# Editing a nanobody against an Acidobacteriota response regulator

The starting design was a 119-residue nanobody (VHH) that sat against a mostly helical face of a response regulator from Acidobacteriota. All structures and binding outcomes here were computed predictions, not measurements.

Target sequence: MIPVKCLIADDADGARELLRYVLEGQEIEVIEARDGQEAIDLALEHTPDFVILDIGMPKVDGFGVVSALRGMQIFNATPILALTAASGDLNRRDFEKAGFTAWLPKPIRPAIIRQALADFTC

Starting design: QVKLEESGGGLVQAGRSLRLSCAASEHTFEDYVMGWFRQAPGKERESVAVISARKGATSYADSVKGRFTISRDNAKKTLYLQMNSLKPEDTAVYYCAALFTGRSYKWSWGQGTQVTVSS

Predicted structure:
Amino acid sequence: MIPVKCLIADDADGARELLRYVLEGQEIEVIEARDGQEAIDLALEHTPDFVILDIGMPKVDGFGVVSALRGMQIFNATPILALTAASGDLNRRDFEKAGFTAWLPKPIRPAIIRQALADFTC
Amino acid sequence: QVKLEESGGGLVQAGRSLRLSCAASEHTFEDYVMGWFRQAPGKERESVAVISARKGATSYADSVKGRFTISRDNAKKTLYLQMNSLKPEDTAVYYCAALFTGRSYKWSWGQGTQVTVSS
């Protein structure tokens, strides 16, 4: 069985560790990026099935990263989820125009992750 | 803002090869994701090949896999596209593109070079 690969991008060590723990509990192979340059390089290197981007990364514009990935044919259909601590600031149209598949509020819970995976992997 | 200048385009018979070059004007060329895109008449611009910053990981459009090879020479600040086994459907304007991933994540584009493949 080939495991699902997820790239997670967050510059906070604790936040990435939490995401990794939740995803690995779902038998997902996790590739971690600490900034947007690393995220794009690792996405090209590993071709993940799924991407989760924390759009609040202080050194990197998460909207910029998703736009860059969507500019590459290999990532046209790849699910890319935005993680945000902000409530209600951006509408669904803004996320879709930027190229995100969906957005999820922080903090992330296992049930929310399981539901998001079911929406994109079935 | 990086400046990009393509060369090597032209008219070529199907089955033959061309090598495109793109000269870049930026000191930190190695920090850019680089790519070749193309736009055929009446179609939208599409990615053809992309090469990552620093590590040189590559990706290709399905239509060119096995025929085209992207490479970069960071010392010469030059991007290459080796195009083998050319087909008439490869006819397009080919653009060099650069993406700076340290700040803005905005693609910068060259002026383009015409590649025409005759049957």
């Amino acid at each position: 069985m080939i495991p699902v690969k997820c790239l997670i991008a967050d510059d906070a060590d604790g936040a990435r560790e939490l995401l990794r723990y939740v995803l690995e509990g779902q038998e997902i192979e996790v590739i971690e990026a600490r900034d947007g340059q690393e995220a794009i390089d690792l996405a090209l290197e590993h071709t993940p099935d799924f991407v989760i981007l924390d759009i609040g990364m202080p050194k990197v514009d998460g909207f910029g990263v998703v736009s860059a990935l969507r500019g590459m044919q290999i990532f046209n259909a790849t699910p890319i989820l935005a993680l945000t601590a902000a409530s209600g600031d951006l509408n669904r149209r803004d996320f879709e125009k930027a190229g995100f598949t969906a957005w999820l509020p922080k903090p992330i819970r296992p049930a929310i992750i399981r539901q998001a995976l079911a929406d994109f992997t079935c | 803002q990086v400046k990009l200048e393509e060369s090597g385009g032209g008219l070529v018979q199907a089955g033959r090869s061309l090598r495109l070059s793109c000269a870049a004007s930026e000191h930190t060329f190695e920090d850019y994701v680089m790519g070749w895109f193309r736009q055929a008449p009446g179609k939208e611009r599409e990615s053809v090949a992309v090469i990552s910053a620093r590590k040189g990981a590559t990706s290709y459009a399905d239509s060119v896999k096995g025929r085209f090879t992207i490479s970069r020479d960071n010392a010469k600040k030059t991007l290459y596209l080796q195009m083998n086994s050319l087909k008439p459907e490869d006819t397009a304007v080919y653009y060099c593109a650069a993406l700076f991933t340290g700040r803005s994540y905005k693609w910068s584009w060259g002026q383009g070079t015409q590649v025409t493949v005759s049957s």

Numbering runs sequentially along each chain, without an antibody scheme. Residues belong to the binder unless labelled as the target's.

The binder's CDR2 loop gathered around target Leu44, with Lys55 forming a salt bridge to target Glu45. CDR3 covered target Gln37, Ile40, Gly64 and Ala68. Framework Ser47 joined Val50 and Trp107 against target Met72 and hydrogen-bonded to the backbone of target Gln73.

## 1. Leu99Ile/Tyr105His

In CDR3, Leu99 touched target Ala68, while Tyr105 lay against target Gly36, Ile40, Val60, Gly64 and Val65 and hydrogen-bonded to the target Gln37 backbone. Modelling Leu99Ile/Tyr105His suggested far better binding, and it became the running best.

The pose shifted. His105 hydrogen-bonded to target Asp61, made a backbone hydrogen bond with target Ser67 and met target Phe63 and Gly64. Ile99 touched target Ser67 and Ala68. CDR2 lost some packing, but Ser52 gained a hydrogen bond to target Asp41. The smaller, more polar histidine may have allowed better seating, though neither edit was isolated.

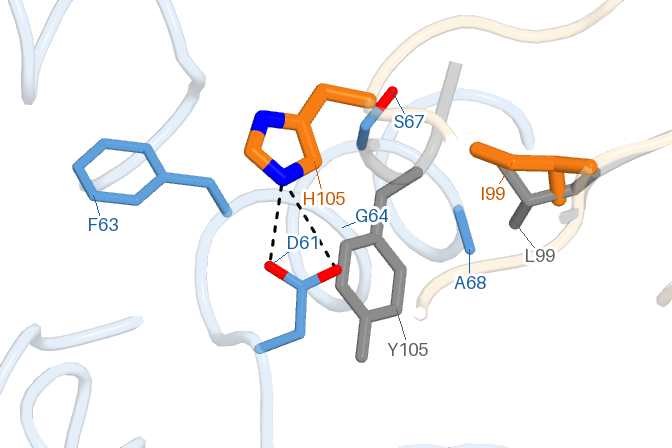
Leu99Ile/Tyr105His near target Asp61, Phe63 and Ser67, with the old binder laid onto the new pose (old side chains gray, new orange, target blue). Dashes in these pictures mark polar contacts in a single prediction; the text follows the consensus of the predictions, so the two can differ.

## 2. Val50Ile/Thr58Ser/Ser59Thr/Trp107Arg

In CDR2, Val50 touched target Met72, while Thr58 and Ser59 grazed target Leu44. Trp107 in CDR3 covered target Ala68 and Gly71 and hydrogen-bonded to the target Ser67 backbone. When this variant was examined, predicted binding was greatly diminished, and the edits were dropped.

No reliable pose emerged. Small target residues leave room for a flat ring, which flexible, charged arginine probably replaced poorly.

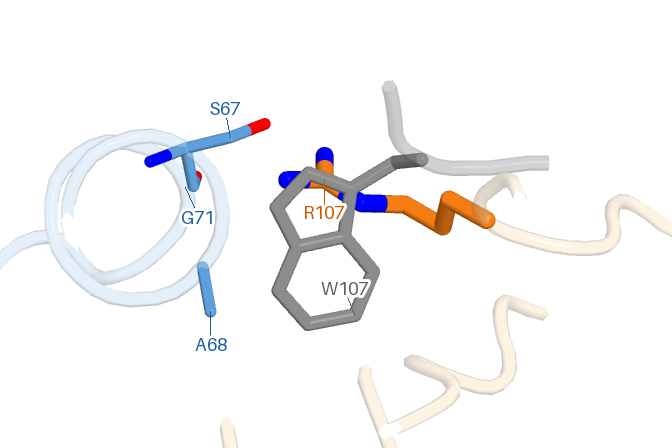
Trp107Arg beside target Ser67, Ala68 and Gly71.

## 3. Thr101Val/Trp107Leu

Within CDR3, Thr101 rested on target Ile40 and Gly64, and Trp107 on target Ala68 and Gly71. Set against the running best, this variant was far inferior in predicted binding and was discarded.

Its placement was uncertain. Leucine lacks tryptophan's broad face and ring hydrogen-bond donor, so hydrophobicity alone may not suffice there, although Thr101Val could also have contributed.

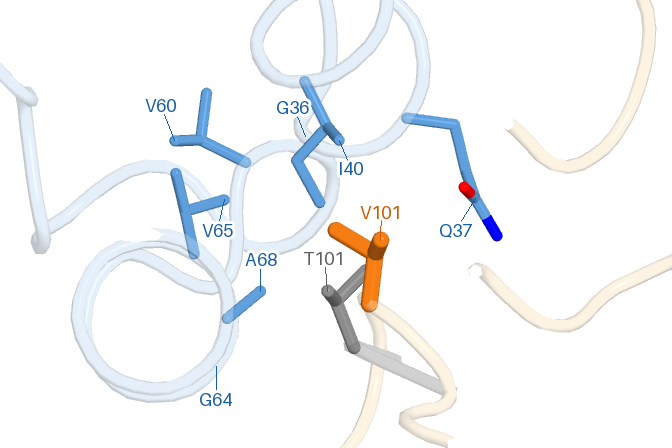
Thr101Val laid onto the earlier pose, near target Ile40, Val60 and Gly64.

## 4. Arg54Leu/Lys55Tyr

In CDR2, Arg54 formed a salt bridge with target Asp35 and touched target Gln37, while Lys55 lay against target Asp41. Modelled in complex, the variant seemed a much weaker binder and was not kept.

Leu54 met target Gln37 and Glu38, and Tyr55 made a backbone hydrogen bond with target Asp41. The salt bridge disappeared, as did Asp31's backbone hydrogen bond with target Gln37. Removing both positive charges beside this acidic patch was probably costly.

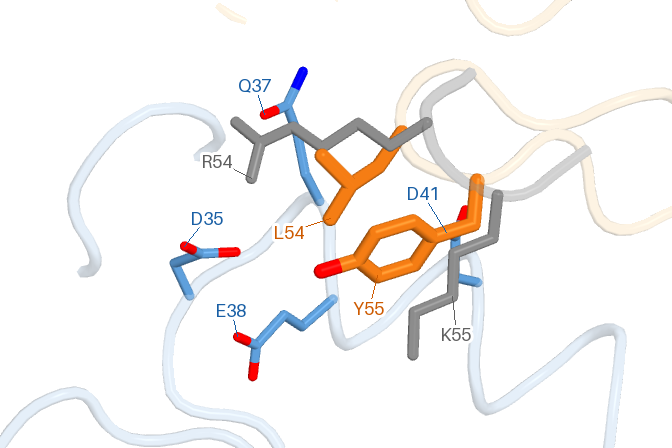
Arg54Leu/Lys55Tyr with target Asp35, Gln37, Glu38 and Asp41.

## 5. Asp31His/Ser52His

Asp31 in CDR1 made a backbone hydrogen bond with target Gln37, and Ser52 in CDR2 hydrogen-bonded to target Asp41. The prediction was that the two histidines greatly weakened binding, so the running best stood.

The complex could not be modelled with confidence. A ring may have been too bulky where serine's small hydroxyl had fitted.

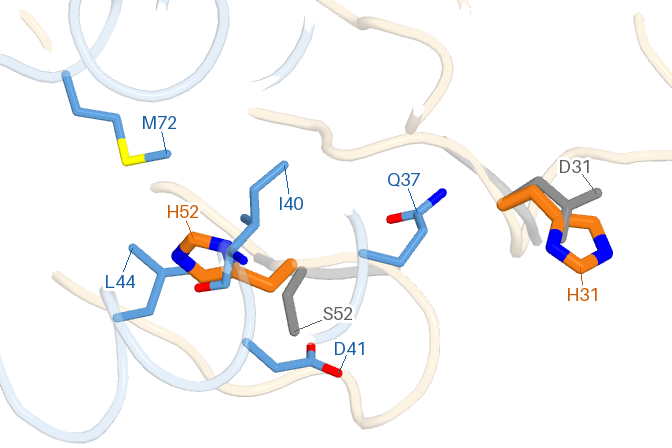
Asp31His/Ser52His overlaid on the earlier pose, near target Gln37, Ile40 and Asp41.

## 6. Ser52Trp/Ser104Asn

Ser52 was hydrogen-bonded to target Asp41, whereas Ser104 in CDR3 only brushed target Gly64. Relative to the running best, Ser52Trp/Ser104Asn made the predicted interaction far weaker and was set aside.

There was no dependable pose to inspect, but tryptophan plausibly crowded the target helix around Asp41.

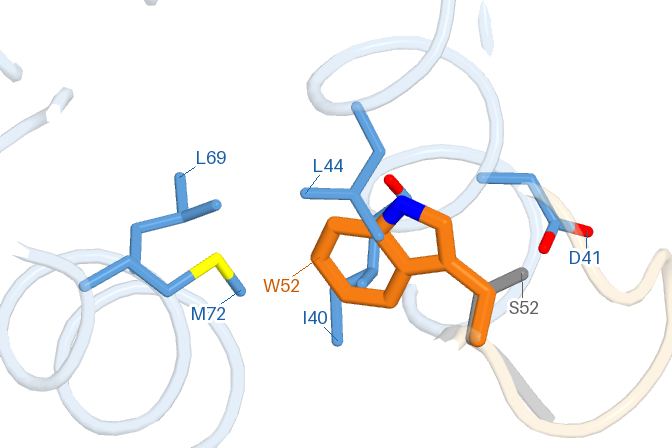
Ser52Trp superimposed on the earlier pose, beside target Ile40, Asp41 and Leu44.

## 7. Arg54Asn/Trp107Leu

Arg54 paired with target Asp35, and Trp107 spanned target Ser67, Ala68 and Gly71. Modelling Arg54Asn/Trp107Leu suggested much poorer binding, and neither edit was retained.

The binder found no convincing position. Losing the tryptophan ring was again a likely cause, though the loss of a positive charge could not be separated from it.

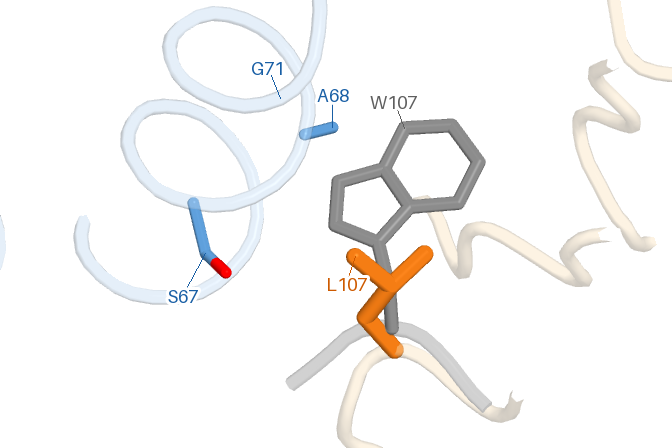
Trp107Leu laid onto the earlier pose, with target Ser67, Ala68 and Gly71.

## 8. Thr58Tyr/Ile99Thr/Phe100Met/His105Asn

Thr58 skimmed target Leu44, and Phe100 in CDR3 skimmed target Gln37. Ile99 touched target Ser67 and Ala68, while His105 engaged target Asp61, Phe63, Gly64 and Ser67. On examination, predicted binding was sharply diminished, leaving the running best unchanged.

The pose was unresolved. Smaller polar side chains at positions 99 and 105 may have given CDR3 too little surface to rest against the target helix.

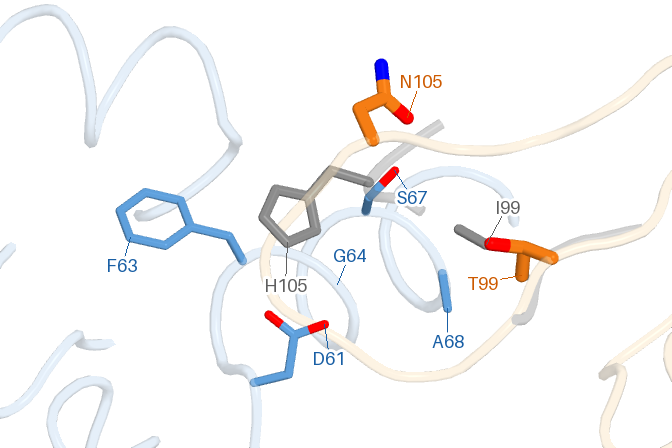
Ile99Thr/His105Asn overlaid on the earlier pose, near target Asp61, Phe63, Ser67 and Ala68.

## 9. Asp31Asn/Val50Ala/Gly56Asn/Gly102Leu

Asp31 had its backbone bond with target Gln37, and Val50 touched target Met72. Gly56 in CDR2 and Gly102 in CDR3 grazed target Asp41 and Asp61, respectively. Compared with the running best, the variant's predicted binding was inferior, and it was dropped.

Asn31 lost the bond, Ala50 still reached target Met72, Asn56 made no lasting contact, and Leu102 only brushed target Lys59 and Asp61. Ser47 gained contact with target Gln73. The lost bond or reduced loop flexibility may have mattered, but the contacts gave no clear explanation.

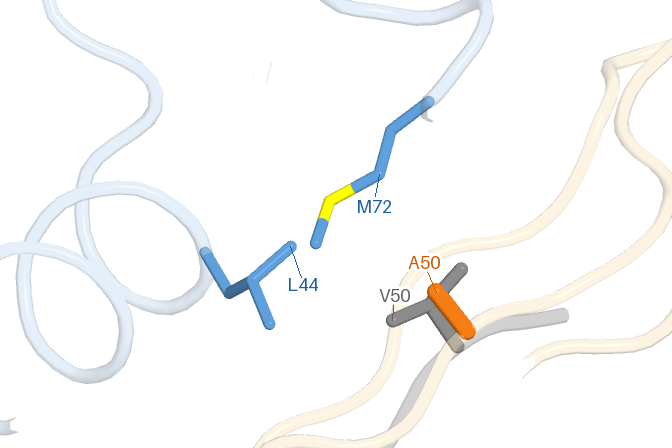
Val50Ala with target Leu44 and Met72.

## 10. Phe100Asn/Thr101Pro

Phe100 made only glancing contact with target Gln37, while Thr101 sat on target Ile40 and Gly64. Modelled with the target, Phe100Asn/Thr101Pro appeared a stronger binder and became the running best.

Asn100 stayed peripheral, whereas Pro101 kept threonine's contacts and added target Gln37 and Val65. Its compact nonpolar ring probably suited this patch and may have stiffened the loop, although Phe100Asn could share the credit.

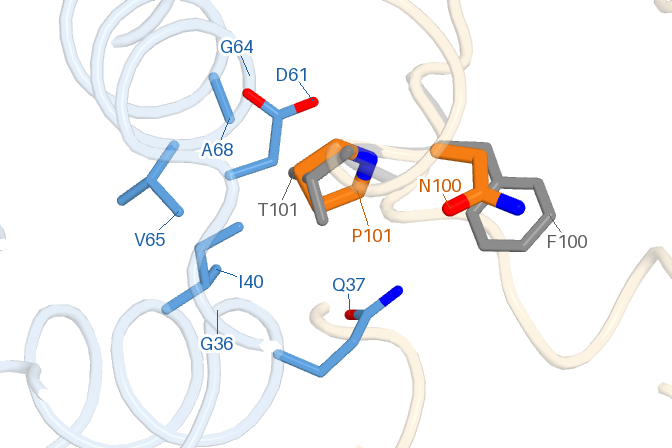
Phe100Asn/Thr101Pro near target Gln37, Ile40, Gly64 and Val65.

## 11. Met34Leu/Arg54Tyr/Lys55Arg/Ala57Val

Met34 in CDR1 had no persistent target contact. In CDR2, Arg54 paired with target Asp35, Lys55 made a backbone hydrogen bond with target Asp41, and Ala57 touched target Leu44. These edits were predicted to strengthen binding, and all were carried forward.

Arg55 added salt bridges to target Asp41 and Glu45, and Val57 touched both along with target Leu44. Tyr54 lay against target Gln37 and Asp41, while Leu34 stayed out of the interface. The new charge pairing and fuller packing apparently outweighed losing the target Asp35 bridge and Asp31's backbone bond.

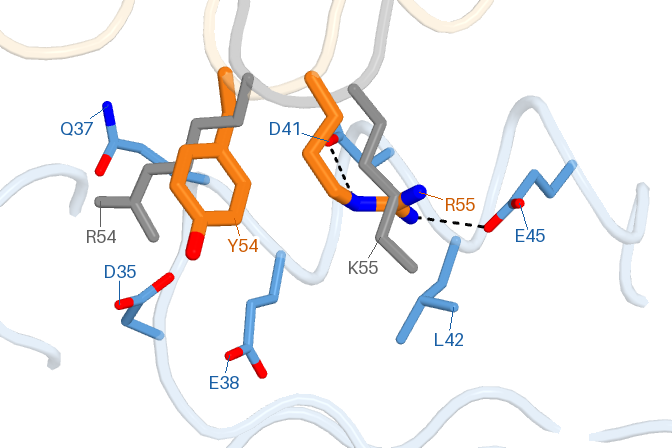
Arg54Tyr/Lys55Arg with target Asp35, Gln37, Asp41 and Glu45.

## 12. Ser52Ile/Arg55Tyr/His105Lys/Trp107Gln

Ser52 and Arg55 both engaged target Asp41, with Arg55 also reaching target Glu45. His105 and Trp107 hydrogen-bonded with target Ser67 and lay along its helix. Relative to the running best, the edits made the computed interaction much weaker and were rejected.

No trustworthy pose remained. Disrupting polar bonds in CDR2 and ring packing in CDR3 together probably undermined both sides of the interface.

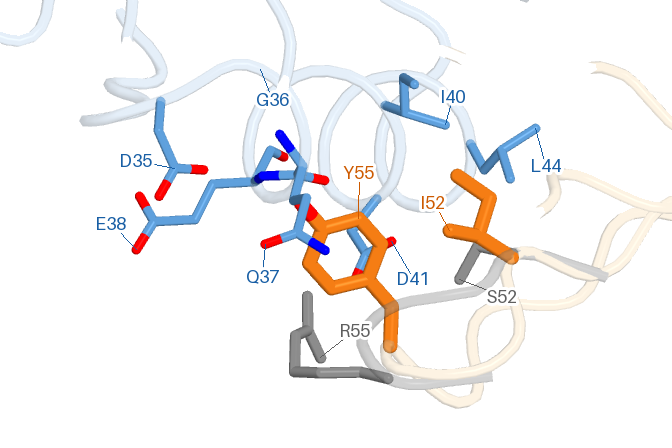
Ser52Ile/Arg55Tyr laid onto the earlier pose, near target Gln37, Asp41 and Leu44.

## 13. Ser52Leu/Ser59Trp/Ile99Lys/Gly102Met

Ser52 hydrogen-bonded to target Asp41, Ser59 touched target Leu44, Ile99 met target Ser67 and Ala68, and Gly102 grazed target Lys59 and Val60. Modelling suggested far poorer binding, so the running best was retained.

The binding geometry was uncertain. Leucine cannot supply serine's side-chain hydrogen bond, and added bulk or a partly buried lysine may have compounded that loss.

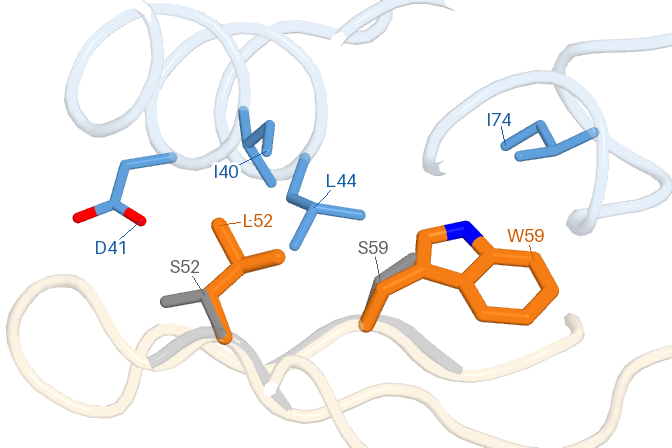
Ser52Leu/Ser59Trp superimposed on the earlier pose, with target Ile40, Asp41, Leu44 and Ile74.

## 14. Tyr54Asp/Arg55Lys

Tyr54 rested against target Gln37 and Asp41, and Arg55 bridged target Asp41 and Glu45. When Tyr54Asp/Arg55Lys was examined, predicted binding was diminished, and it was not adopted.

Asp54 still touched target Gln37 but put a negative charge near target Asp41. Lys55 touched that aspartate without forming either salt bridge. Repulsion and lost pairing probably both contributed.

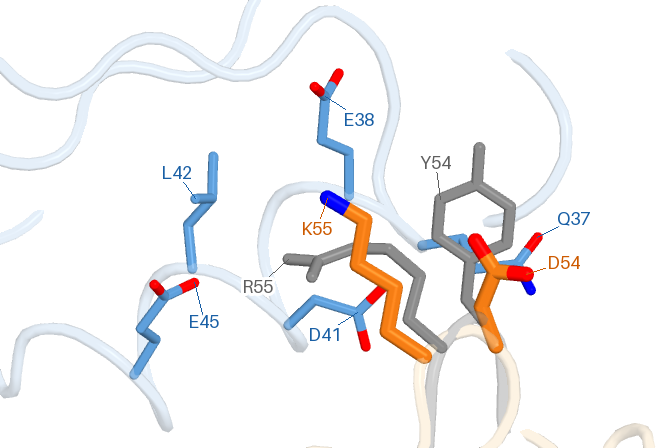
Tyr54Asp/Arg55Lys beside target Gln37, Asp41 and Glu45.

## 15. Tyr54Ser/Arg55Lys/Ile99Leu/Lys106Glu

Tyr54 and Arg55 together covered target Gln37, Asp41 and Glu45. Ile99 touched target Ser67 and Ala68, while Lys106 in CDR3 had no stable target partner. Set against the running best, this variant had inferior predicted binding and was discarded.

Ser54 touched only target Gln37, and Lys55 again lacked the salt bridges. Contacts at positions 99 and 106 were unchanged. Arginine's broad charged tip may span the target's acids better than lysine's, though that edit was never tested alone.

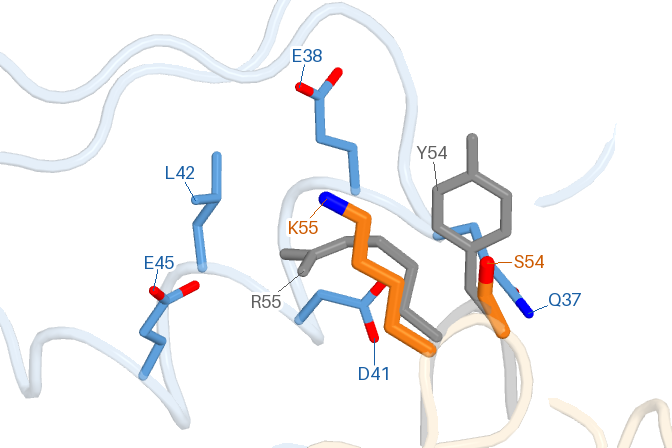
Tyr54Ser/Arg55Lys near target Gln37, Asp41 and Glu45.

## 16. Ser52Arg/Pro101Phe

Ser52 hydrogen-bonded to target Asp41, and Pro101 nestled against target Ile40, Val60 and Gly64. Modelled in complex, Ser52Arg/Pro101Phe seemed a far weaker binder and was not kept.

It could not be placed reliably. Although arginine can pair with aspartate, both new side chains were probably too large for these close-fitting sites.

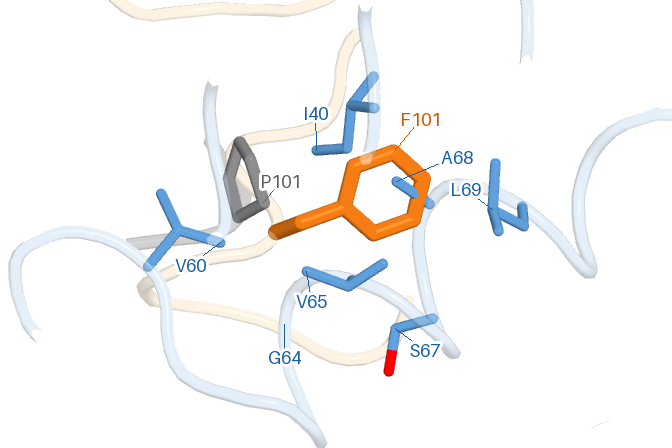
Pro101Phe overlaid on the earlier pose, near target Ile40, Val60 and Gly64.

## The final design and what the target favors

The overall best was variant 11, which carried Met34Leu/Arg54Tyr/Lys55Arg/Ala57Val/Leu99Ile/Phe100Asn/Thr101Pro/Tyr105His. It was predicted to bind far better than the starting design, with a confidently modelled interface.

Final design: QVKLEESGGGLVQAGRSLRLSCAASEHTFEDYVLGWFRQAPGKERESVAVISAYRGVTSYADSVKGRFTISRDNAKKTLYLQMNSLKPEDTAVYYCAAINPGRSHKWSWGQGTQVTVSS

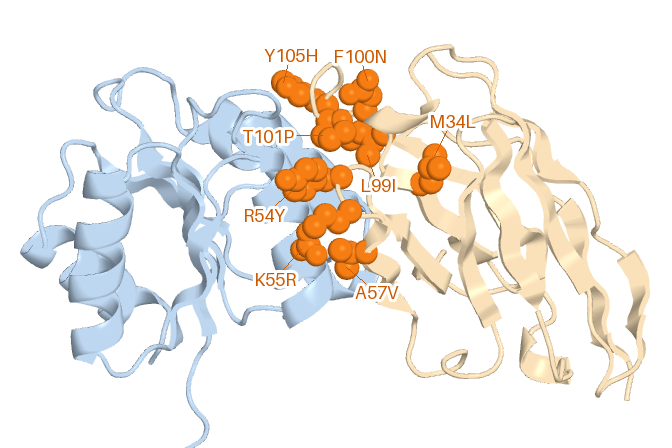
The final complex, with the target pale blue, the binder pale orange and side chains that differ from the start as orange spheres.

Because edits always came in groups, preferences at single positions are inferences. In CDR2, the predictions favor a small hydrogen-bonding serine at 52 facing target Asp41, and arginine at 55 bridging target Asp41 and Glu45. Tyr54 adds packing beside them, while Val50 and Val57 provide nonpolar cover for target Leu44.

In CDR3, they favor a branched hydrophobic residue at 99, compact proline at 101 against target Ile40 and Gly64, histidine at 105 beside target Phe63 and Ser67, and tryptophan at 107 across target Ala68, Gly71 and Met72.

The predictions argue against enlarging Ser52, replacing Trp107, putting a bulky ring at 101 or making 99 polar. They also disfavor an acid at 54, or leaving both 54 and 55 uncharged beside the target's acidic helix.